Nanobody replacements against a bacterial type-4 uracil-DNA glycosylase

The target is the type-4 uracil-DNA glycosylase from Bacteria, and the binder is a nanobody.

Target sequence: MDSLTEIARQVSNCTDCPLNKTRTNTVPGDGPETASIMIIGEAPGYNEDQQGRPFVGAAGRLLDQLLRSIDMKREEVFITNTVKCRPINNRDPLLDETAACKKYLDRQINLISPQVIVTLGRYALSAFMPNAKISNVRGIAQNVNNQIVFPIYHPAAALRQNKFRQIISEDMQKLSTLLNSKGDPGPDDNDPKSQQLSMF

Starting nanobody, numbered sequentially along the chain shown: QVQLQESGGGLVQPGGSLRLSCAASGSTINNNDVGWYRQAPGKQREPVAISKRNGYLNYAEPVKGRFTISRDNAQNKVYLQMNSLKPEDTAVYYCWLLVGRTRTESWGQGTQVTVSS

Predicted starting complex, target first:
């Protein structure tokens, strides 16, 4: 049986791209297989590399505050990045690095089957919508191959510029509204093509 | 209140086949995870085959290539086709549903499968 534990084990031994040579620890992700929300960032930073856990630095603490602002706890969601190993000096990952690591992200998405994927920043967004401009789609639920994707700016942007903090906070409130309206179950329904209709 | 009703269990010789069926009511299986678990005497309940809401199929290693999970969303049913059965497959088989939105699990009462000569 495939599982998040098995993926994490394979990630810890992975040598499929050059990032393996400079990482301290891999960062496969954290959270339950039953999570309804999957949060996907770009790459591990220094603190994440040292601890083997996602989003444990300053951007991670802001992410925790944002989740609490919509009555969600970190342990209720699954958090990961498009690459599982830290790029040296926190550079952006290269396309071949992301491609080599994509198999783990795809397996995580399949195992979790989340109701909503929240992308943090343009690199995570490009894994789902390569031609989209984050400024045009952030805060708006997107349907990508029957998966709801909700793009927001990366919390790290808010650490650099106050204007992003307010934008991200407003987008989190839109996410909360989306989750509450999507949560209503339809009646028992023998038509498998019927979907609960919600624009989010 | 979700209800799951299994059928199709029974006694079969090694190498034989059975098809389990699970009828769901109180919730659609569409857009939810569904599957089969089993519990052999003296062992913990274990997953056998899971059909995720996105169409991904996850099988336990001992059953890969022998068992096939499928669903009929129109009839709100889940199936487990079990081929090349072995004595080690002897267990109570449980239908399982996870409502992904609320993360609420529902279980059937179970159906006995016995593989013996």
């Amino acid at each position: 049986m495939d599982s998040l534990t098995e993926i994490a084990r394979q990630v810890s031994n992975c040598t499929d791209c050059p990032l393996n040579k400079t990482r301290t620890n891999t960062v496969p992700g954290d959270g339950p297989e039953t999570a309804s929300i999957m949060i996907i960032g770009e790459a591990p930073g220094y603190n994440e590399d040292q601890q083997g856990r996602p989003f444990v630095g300053a951007a991670g603490r802001l992410l925790d505050q944002l989740l609490r602002s919509i009555d969600m706890k970190r342990e209720e969601v699954f958090i990961t990045n498009t690459v599982k190993c830290r790029p040296i000096n926190n550079r952006d990952p290269l396309l071949d690095e992301t491609a080599a690591c994509k198999k783990y992200l795809d397996r995580q998405i399949n195992l979790i089957s989340p109701q909503v994927i929240v992308t943090l920043g343009r690199y995570a967004l490009s894994a789902f919508m390569p031609n989209a401009k984050i400024s045009n789609v952030r805060g708006i639920a997107q349907n990508v191959n029957n998966q709801i994707v909700f793009p927001i700016y990366h919390p790290a942007a808010a650490l650099r510029q106050n204007k992003f903090r307010q934008i991200i906070s407003e987008d989190m409130q839109k996410l909360s509204t989306l989750l509450n309206s999507k949560g209503d179950p339809g009646p028992d329904d023998n038509d498998p093509k019927s979907q609960q209709l919600s624009m989010f | 209140q979700v209800q799951l009703q299994e059928s199709g269990g029974g006694l079969v010789q090694p190498g034989g086949s059975l098809r389990l069926s699970c009828a769901a009511s109180g919730s659609t299986i569409n857009n939810n995870d569904v599957g089969w678990y089993r519990q052999a005497p003296g062992k913990q309940r274990e997953p056998v085959a899971i059909s995720k809401r996105n169409g991904y199929l996850n099988y336990a290693e001992p059953v890969k290539g022998r068992f096939t999970i499928s669903r009929d969303n129109a009839q709100n049913k889940v199936y487990l086709q079990m081929n090349s059965l072995k004595p080690e497959d002897t267990a109570v088989y449980y239908c399982w549903l996870l409502v992904g939105r609320t993360r609420t699990e529902s279980w059937g009462q179970g159906t006995q499968v016995t593989v013996s000569s």

No laboratory binding measurement stands behind anything below: the structures and the outcomes alike are computed.

1. The first round applies N58S+R103A to the starting design. N58, in CDR2, packs against target M1 and D2 and hydrogen-bonds to the backbone of D2; R103, in CDR3, packs on target T34. The interaction made by the N58S+R103A variant is predicted to lose a great deal of strength against the incumbent, so the starting design stays. The model finds no reliable placement for either new side chain, so there are no new contacts to read. Both replacements shorten a side chain that touches the target, which may be the trouble, but the pair cannot be split.

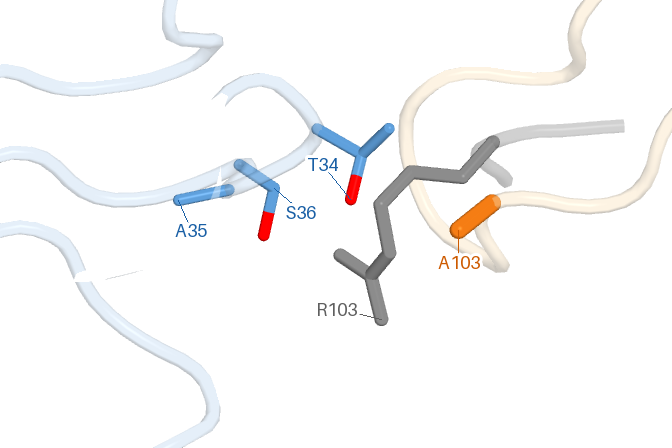
Close-up of R103A, with the old side chain in gray, the new one in orange and target residues T34, A35 and S36 in blue. Only one of the repeated predictions is pictured each time, with dashes for its possible hydrogen bonds; the description keeps to bonds found in a majority of the models.

2. Next comes N30R+R101I, again on the starting design. N30, in CDR1, has no lasting contact with the target. R101, in CDR3, packs on target K182, G183 and D184 and hydrogen-bonds to the backbone of G183. Provided N30R+R101I is present, the binder's hold on the target is expected to stay about level, and the incumbent is kept. The binder shifts in its modelled pose: R30 still finds no partner, I101 packs on Q115 and G183, and the binder's R103 gains a hydrogen bond to the backbone of E76. Apolar packing and that new bond plausibly offset what R101 gave up.

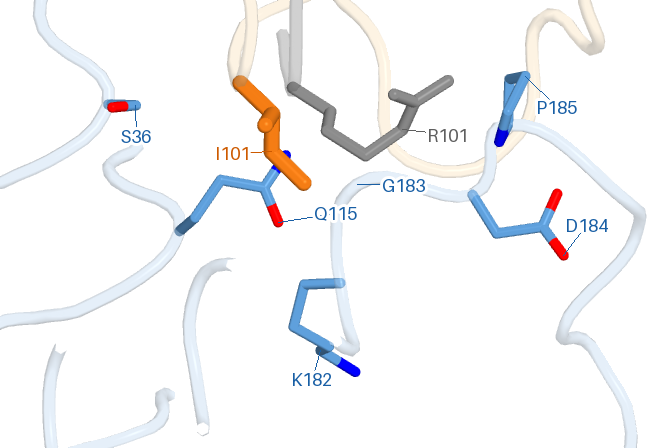
Close-up of R101I, with target residues Q115, K182, G183 and D184.

3. R101I returns, now paired with D33G. D33, in CDR1, only grazes target S113, while R101 has the contacts just described. Flag on D33G+R101I: possible affinity gain, by prediction a plain one. The variant becomes the incumbent. G33 touches nothing lasting and I101 packs on L179. Elsewhere, the binder's K52 forms a salt bridge with target E33, and R103 hydrogen-bonds to T34 and packs on E76. The new pairing of opposite charges probably helps, though the round does not show which replacement brings it about.

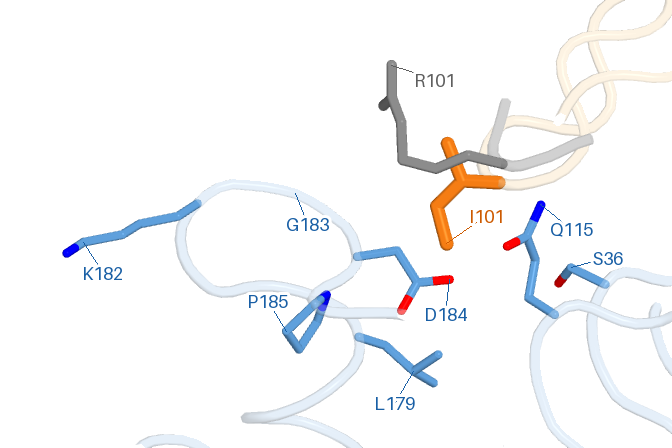
Close-up of R101I, with target residues Q115, L179, K182 and G183.

4. The new incumbent now takes G33H+Y56F. G33 has no lasting contact; Y56, in CDR2, packs on target N110. Mutant: G33H+Y56F; predicted classification: affinity-enhancing, again by a plain margin, and this variant is carried forward. H33 now packs on S113, a contact glycine has no side chain to make, and F56 still packs on N110 without its hydroxyl. The added histidine contact is a likely contributor, but the share owed to each replacement is unknown.

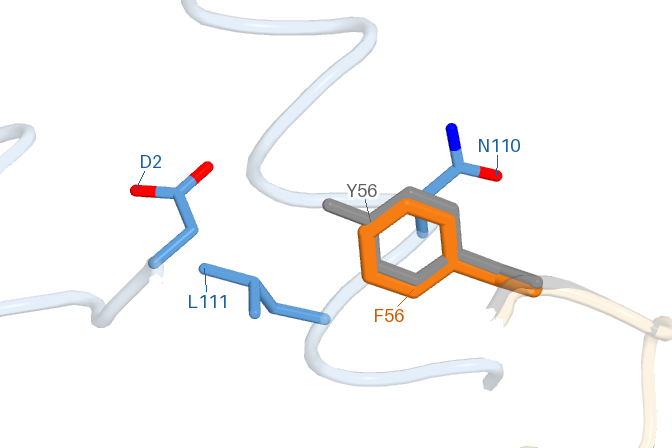
Close-up of Y56F, with target residues D2, N110 and L111.

5. N54Y+G100T follows. N54, in CDR2, hydrogen-bonds to target N110 and S113 and packs on S113; G100, in CDR3, lightly touches S36 and Q115. The interaction made by the N54Y+G100T variant is predicted to weaken severely against the incumbent, which remains in place. Neither new side chain settles into a dependable modelled position. Tyrosine is much larger than asparagine and may not fit where N54 sits, but G100T changes at the same time and could share the blame.

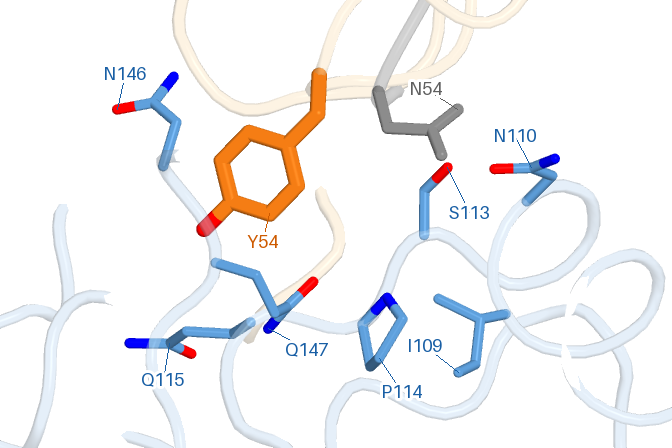
Close-up of N54Y, with target residues N110, S113, P114 and Q115.

6. G100L is tried alone, replacing a glycine that makes only slight contact with target S36 and Q115. With G100L present, the binder's hold on the target is predicted to remain much as it was, so the incumbent stands. L100 does pack on S36, P114 and Q115, and the binder's H33 gains a hydrogen bond to the backbone of I112. These extra contacts bring no predicted gain; perhaps a leucine packed against largely polar neighbors adds little.

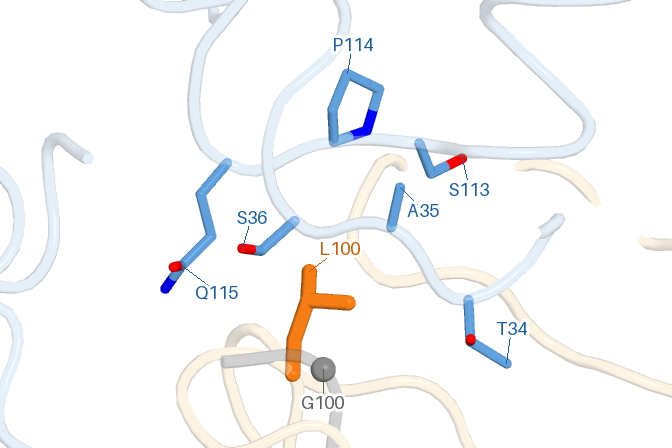
Close-up of G100L, with target residues S36, P114 and Q115.

7. I101L is another single replacement. In the incumbent, I101 packs on target Q115 and K182. Flag on I101L: possible no-op for affinity, as far as the model can tell, and the incumbent is retained. L101 packs on the same two residues. Isoleucine and leucine are equally apolar and the same size, which probably explains the tie.

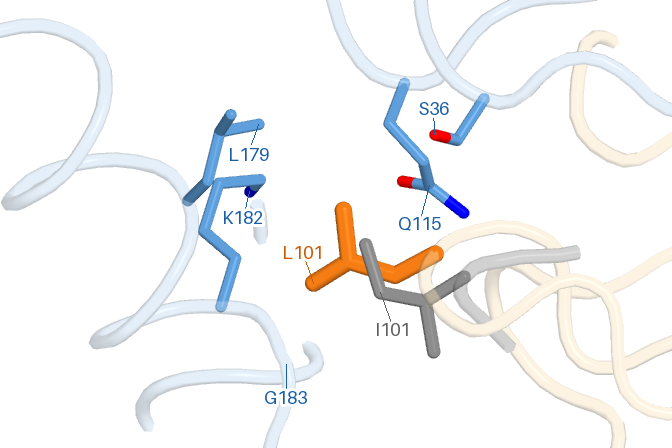
Close-up of I101L, with target residues Q115, L179 and K182.

8. R53G+G100A comes next. R53, in CDR2, packs on target S113 and Q115 and hydrogen-bonds to the backbone of P114, but its positive charge lies near that of K182. G100 has its usual slight contacts. Mutant: R53G+G100A; predicted classification: affinity-neutral, with no change of incumbent. G53 merely brushes S113, while A100 packs on Q115. The backbone of N54 gains a hydrogen bond to S113 and F56 packs on L111, but K52 loses its salt bridge with E33 and its packing on L111, and N54 loses its bond to N110. Gains and losses seem to cancel, perhaps helped by relief of the like charges.

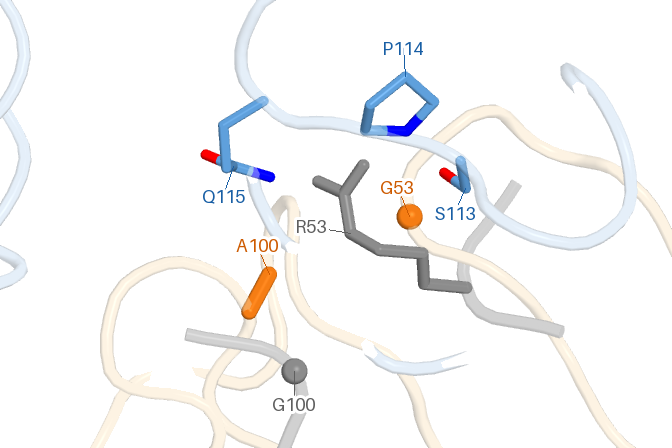
Close-up of R53G and G100A, with target residues S113, P114 and Q115.

9. The ninth round tests F56K+I101R. F56 packs on target N110, and I101 on Q115 and K182. The interaction made by the F56K+I101R variant is predicted to be far weaker than the incumbent's, so the incumbent stays. The model places neither new side chain dependably. Both replacements put a positive charge where an apolar side chain sat, and R101 would bring that charge toward K182. Repulsion there is a reasonable suspicion, though F56K may matter as much.

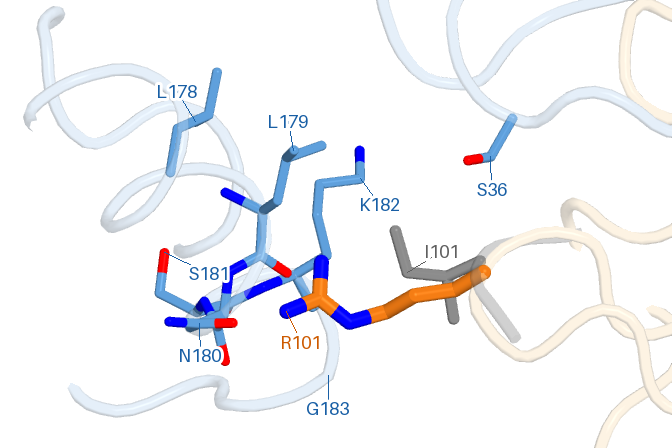
Close-up of I101R, laid onto the earlier design's pose, with target residues L179, K182 and G183.

10. N31Y changes CDR1 alone, where N31 just touches target Q115. Provided N31Y is present, the binder's hold on the target is expected to loosen drastically, and the incumbent is unchanged. No trustworthy position emerges for Y31. The slight contact lost cannot account for so large an effect; the bulk of tyrosine may disturb the loop, but the contacts do not show it.

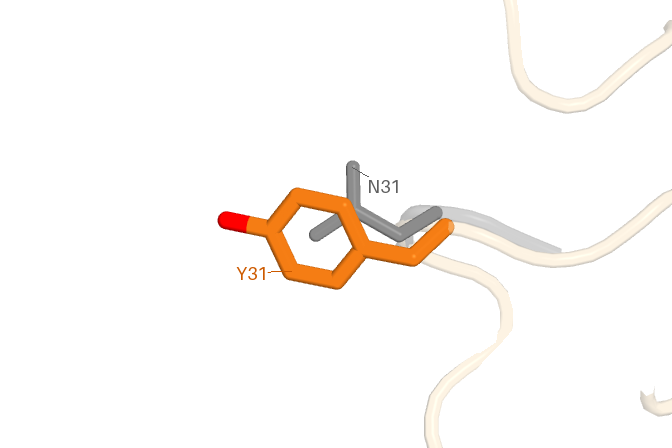
Close-up of N31Y, laid onto the earlier design's pose, with no target residue near enough to be drawn.

11. N58V returns to N58, which still packs on target M1 and D2 and hydrogen-bonds to the backbone of D2. Flag on N58V: possible affinity loss, and a large one by prediction. The incumbent holds its place. V58 has no dependable modelled position. Valine's side chain cannot form hydrogen bonds, so losing the bond to D2 is the likely reason.

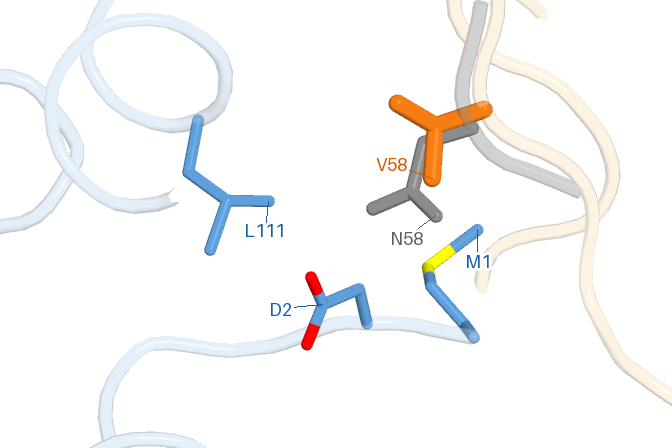
Close-up of N58V, laid onto the earlier design's pose, with target residues M1, D2 and L111.

12. K52T+L98P changes CDR2 and CDR3 together. K52 makes a salt bridge with target E33, hydrogen-bonds to the backbone of L111, and packs on L111 and S113; L98 packs on T34. Mutant: K52T+L98P; predicted classification: strongly affinity-reducing, and the incumbent remains. T52 reaches only S113, by packing and a hydrogen bond, and P98 has no lasting contact. H33 gains a bond to the backbone of I112 and I101 moves onto S36, but N54 loses its bond to N110 and R103 its bond to T34. Threonine is shorter than lysine and uncharged, a probable part of the loss, with L98P not separable.

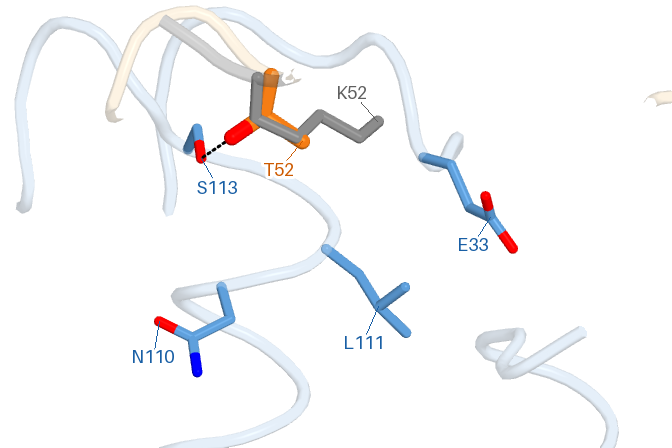
Close-up of K52T, with target residues E33, N110, L111 and S113.

13. T104V alters a CDR3 residue that has no lasting contact with the target. The interaction made by the T104V variant is predicted to gain strength over the incumbent, by a plain margin, and the variant is carried forward. V104 does not touch the target either. R103 beside it now packs on A35, while K52 loses its salt bridge with E33. The effect may be indirect, through R103, but the contacts do not settle it.

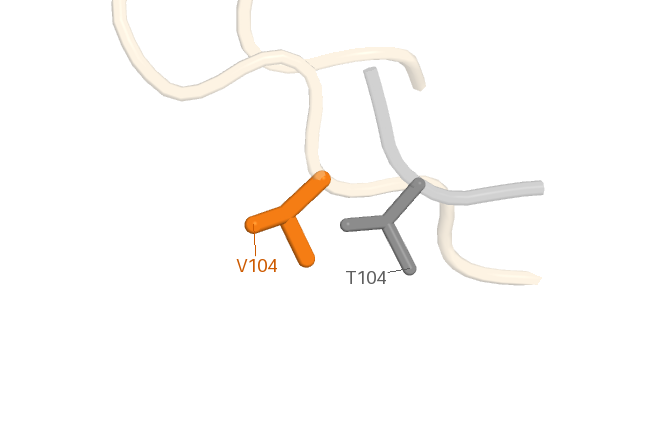
Close-up of T104V, with no target residue near enough to be drawn.

14. N30M+R53Y is made on this new incumbent. N30 still has no lasting contact; R53 packs on target S113 and Q115 and hydrogen-bonds to the backbone of P114. Provided N30M+R53Y is present, the hold on the target is predicted to loosen greatly, so the incumbent stays. M30 finds no partner. Y53 keeps all of R53's contacts and adds packing on P114, yet H33 and N54 stop packing on S113, and N54 loses its bond to N110. The broad ring of tyrosine may crowd these neighbors, though N30M is not ruled out.

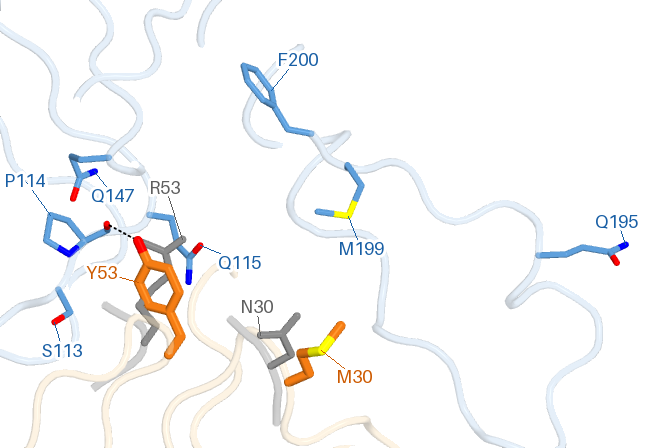
Close-up of R53Y and N30M, with target residues S113, P114, Q115 and M199.

15. K52G tests position 52 by itself. K52 now hydrogen-bonds to the backbone of target L111 and packs on I112 and S113. Flag on K52G: possible affinity loss, predicted to be large, with the incumbent kept. G52 barely reaches S113. Glycine has no side chain to replace the lysine's bond and packing, which likely explains the drop.

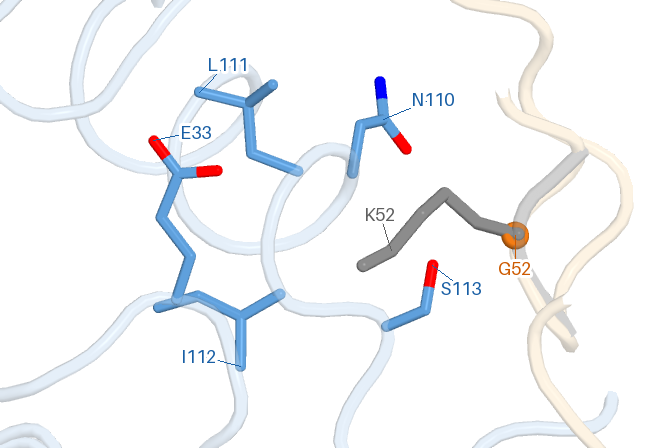
Close-up of K52G, with target residues L111, I112 and S113.

16. R53N+R103M replaces two arginines. R53 has the contacts given in round 14. R103 hydrogen-bonds to both the side chain and the backbone of target T34 and packs on T34, A35 and E76. Mutant: R53N+R103M; predicted classification: strongly affinity-reducing, and the incumbent is retained. Neither new side chain is placed reliably. Methionine lacks the charge that suits E76 and cannot match arginine's hydrogen bonding, a likely factor, but R53N is not excluded.

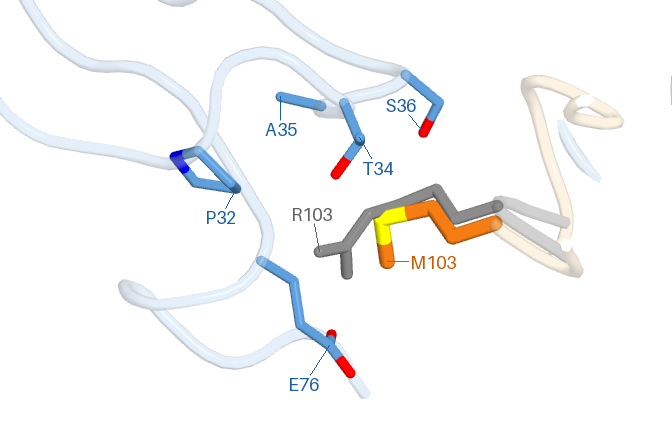
Close-up of R103M, laid onto the earlier design's pose, with target residues T34, A35 and E76.

17. R53T+G100H combines two positions seen before: R53, with the same contacts, and G100, which lightly touches target S36 and Q115. The interaction made by the R53T+G100H variant is predicted to lose much of its strength against the incumbent, which stays. T53 hydrogen-bonds to S113. H100 packs on S36, P114 and Q115 and bonds to the backbone of S113, and the backbone of N54 also bonds to S113. R103 loses its bond to the backbone of T34. That loss may contribute, but the contacts do not fully explain so large a fall.

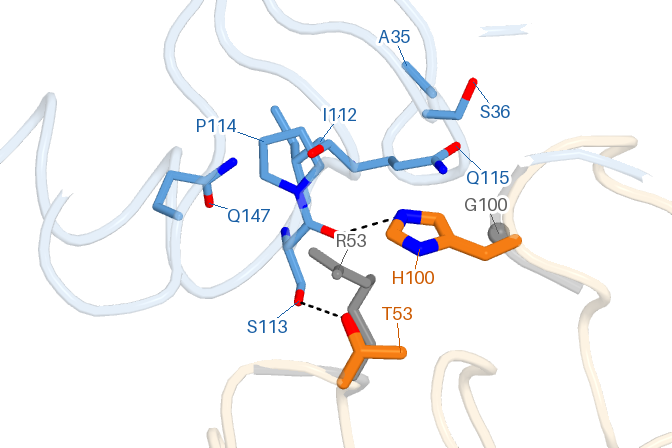
Close-up of G100H and R53T, with target residues S36, S113, P114 and Q115.

18. N31L+I101V is the last round. The backbone of N31 hydrogen-bonds to target Q115, and I101 packs on Q115, K182 and G183. Provided N31L+I101V is present, the binder's hold on the target is expected to loosen, plainly but not drastically, so the incumbent stays. L31 only grazes Q115, and V101 no longer packs on K182. Valine is smaller than isoleucine, so reduced packing may contribute alongside the lost bond.

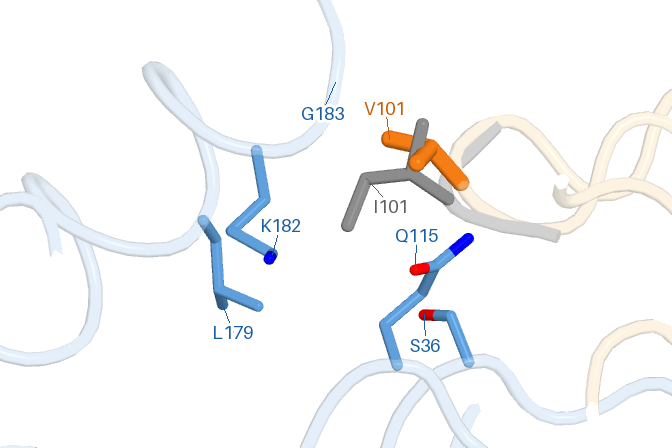
Close-up of I101V, with target residues Q115, K182 and G183.

The best design overall is the one from round 13, which carries D33H+Y56F+R101I+T104V relative to the start and is predicted to bind far more strongly.

Final nanobody: QVQLQESGGGLVQPGGSLRLSCAASGSTINNNHVGWYRQAPGKQREPVAISKRNGFLNYAEPVKGRFTISRDNAQNKVYLQMNSLKPEDTAVYYCWLLVGITRVESWGQGTQVTVSS

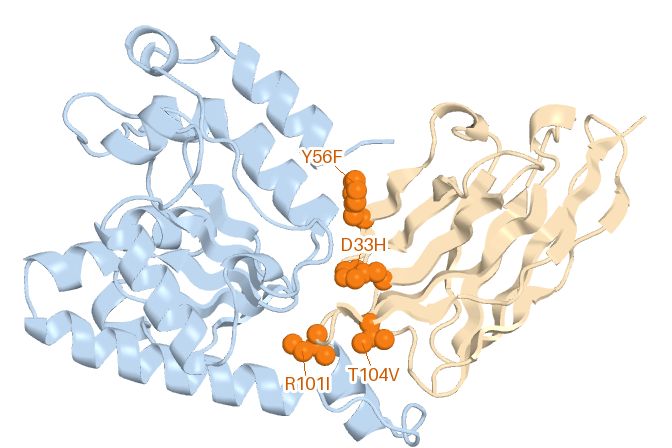
The whole final complex, with the target in pale blue, the binder in pale orange and the side chains that differ from the start as orange spheres.

What this target wants, as the predictions favor it, is a set of polar anchors around a few modest apolar contacts. The clearest anchors are K52 and N58, since single replacements at each are costly. Position 52 needs a long side chain that can hydrogen-bond to the backbone of L111; the salt bridge with E33 seems dispensable, as the best design lacks it. Position 58 needs a polar side chain that can reach D2. R103, against T34, A35 and E76, and N54, against N110 and S113, look important too, but were only replaced alongside other residues.

Position 101 favors a mid-sized apolar side chain: isoleucine and leucine are level, while valine and a return to arginine appear only in losing pairs. An aromatic residue at 56 suits N110, and phenylalanine serves well there. Histidine at 33 arrives in a winning pair and packs on S113. Valine at 104 helps without touching the target.

Tyrosine at 31 is best avoided, and leucine there is doubtful. Position 100 tolerates leucine but gains nothing from it. R53 is harder to judge: glycine is tolerated in one pair, while tyrosine, asparagine and threonine all fall in pairs that lose heavily. Extra contacts alone are a poor guide, as rounds 6 and 17 show; keeping the anchors in place matters more.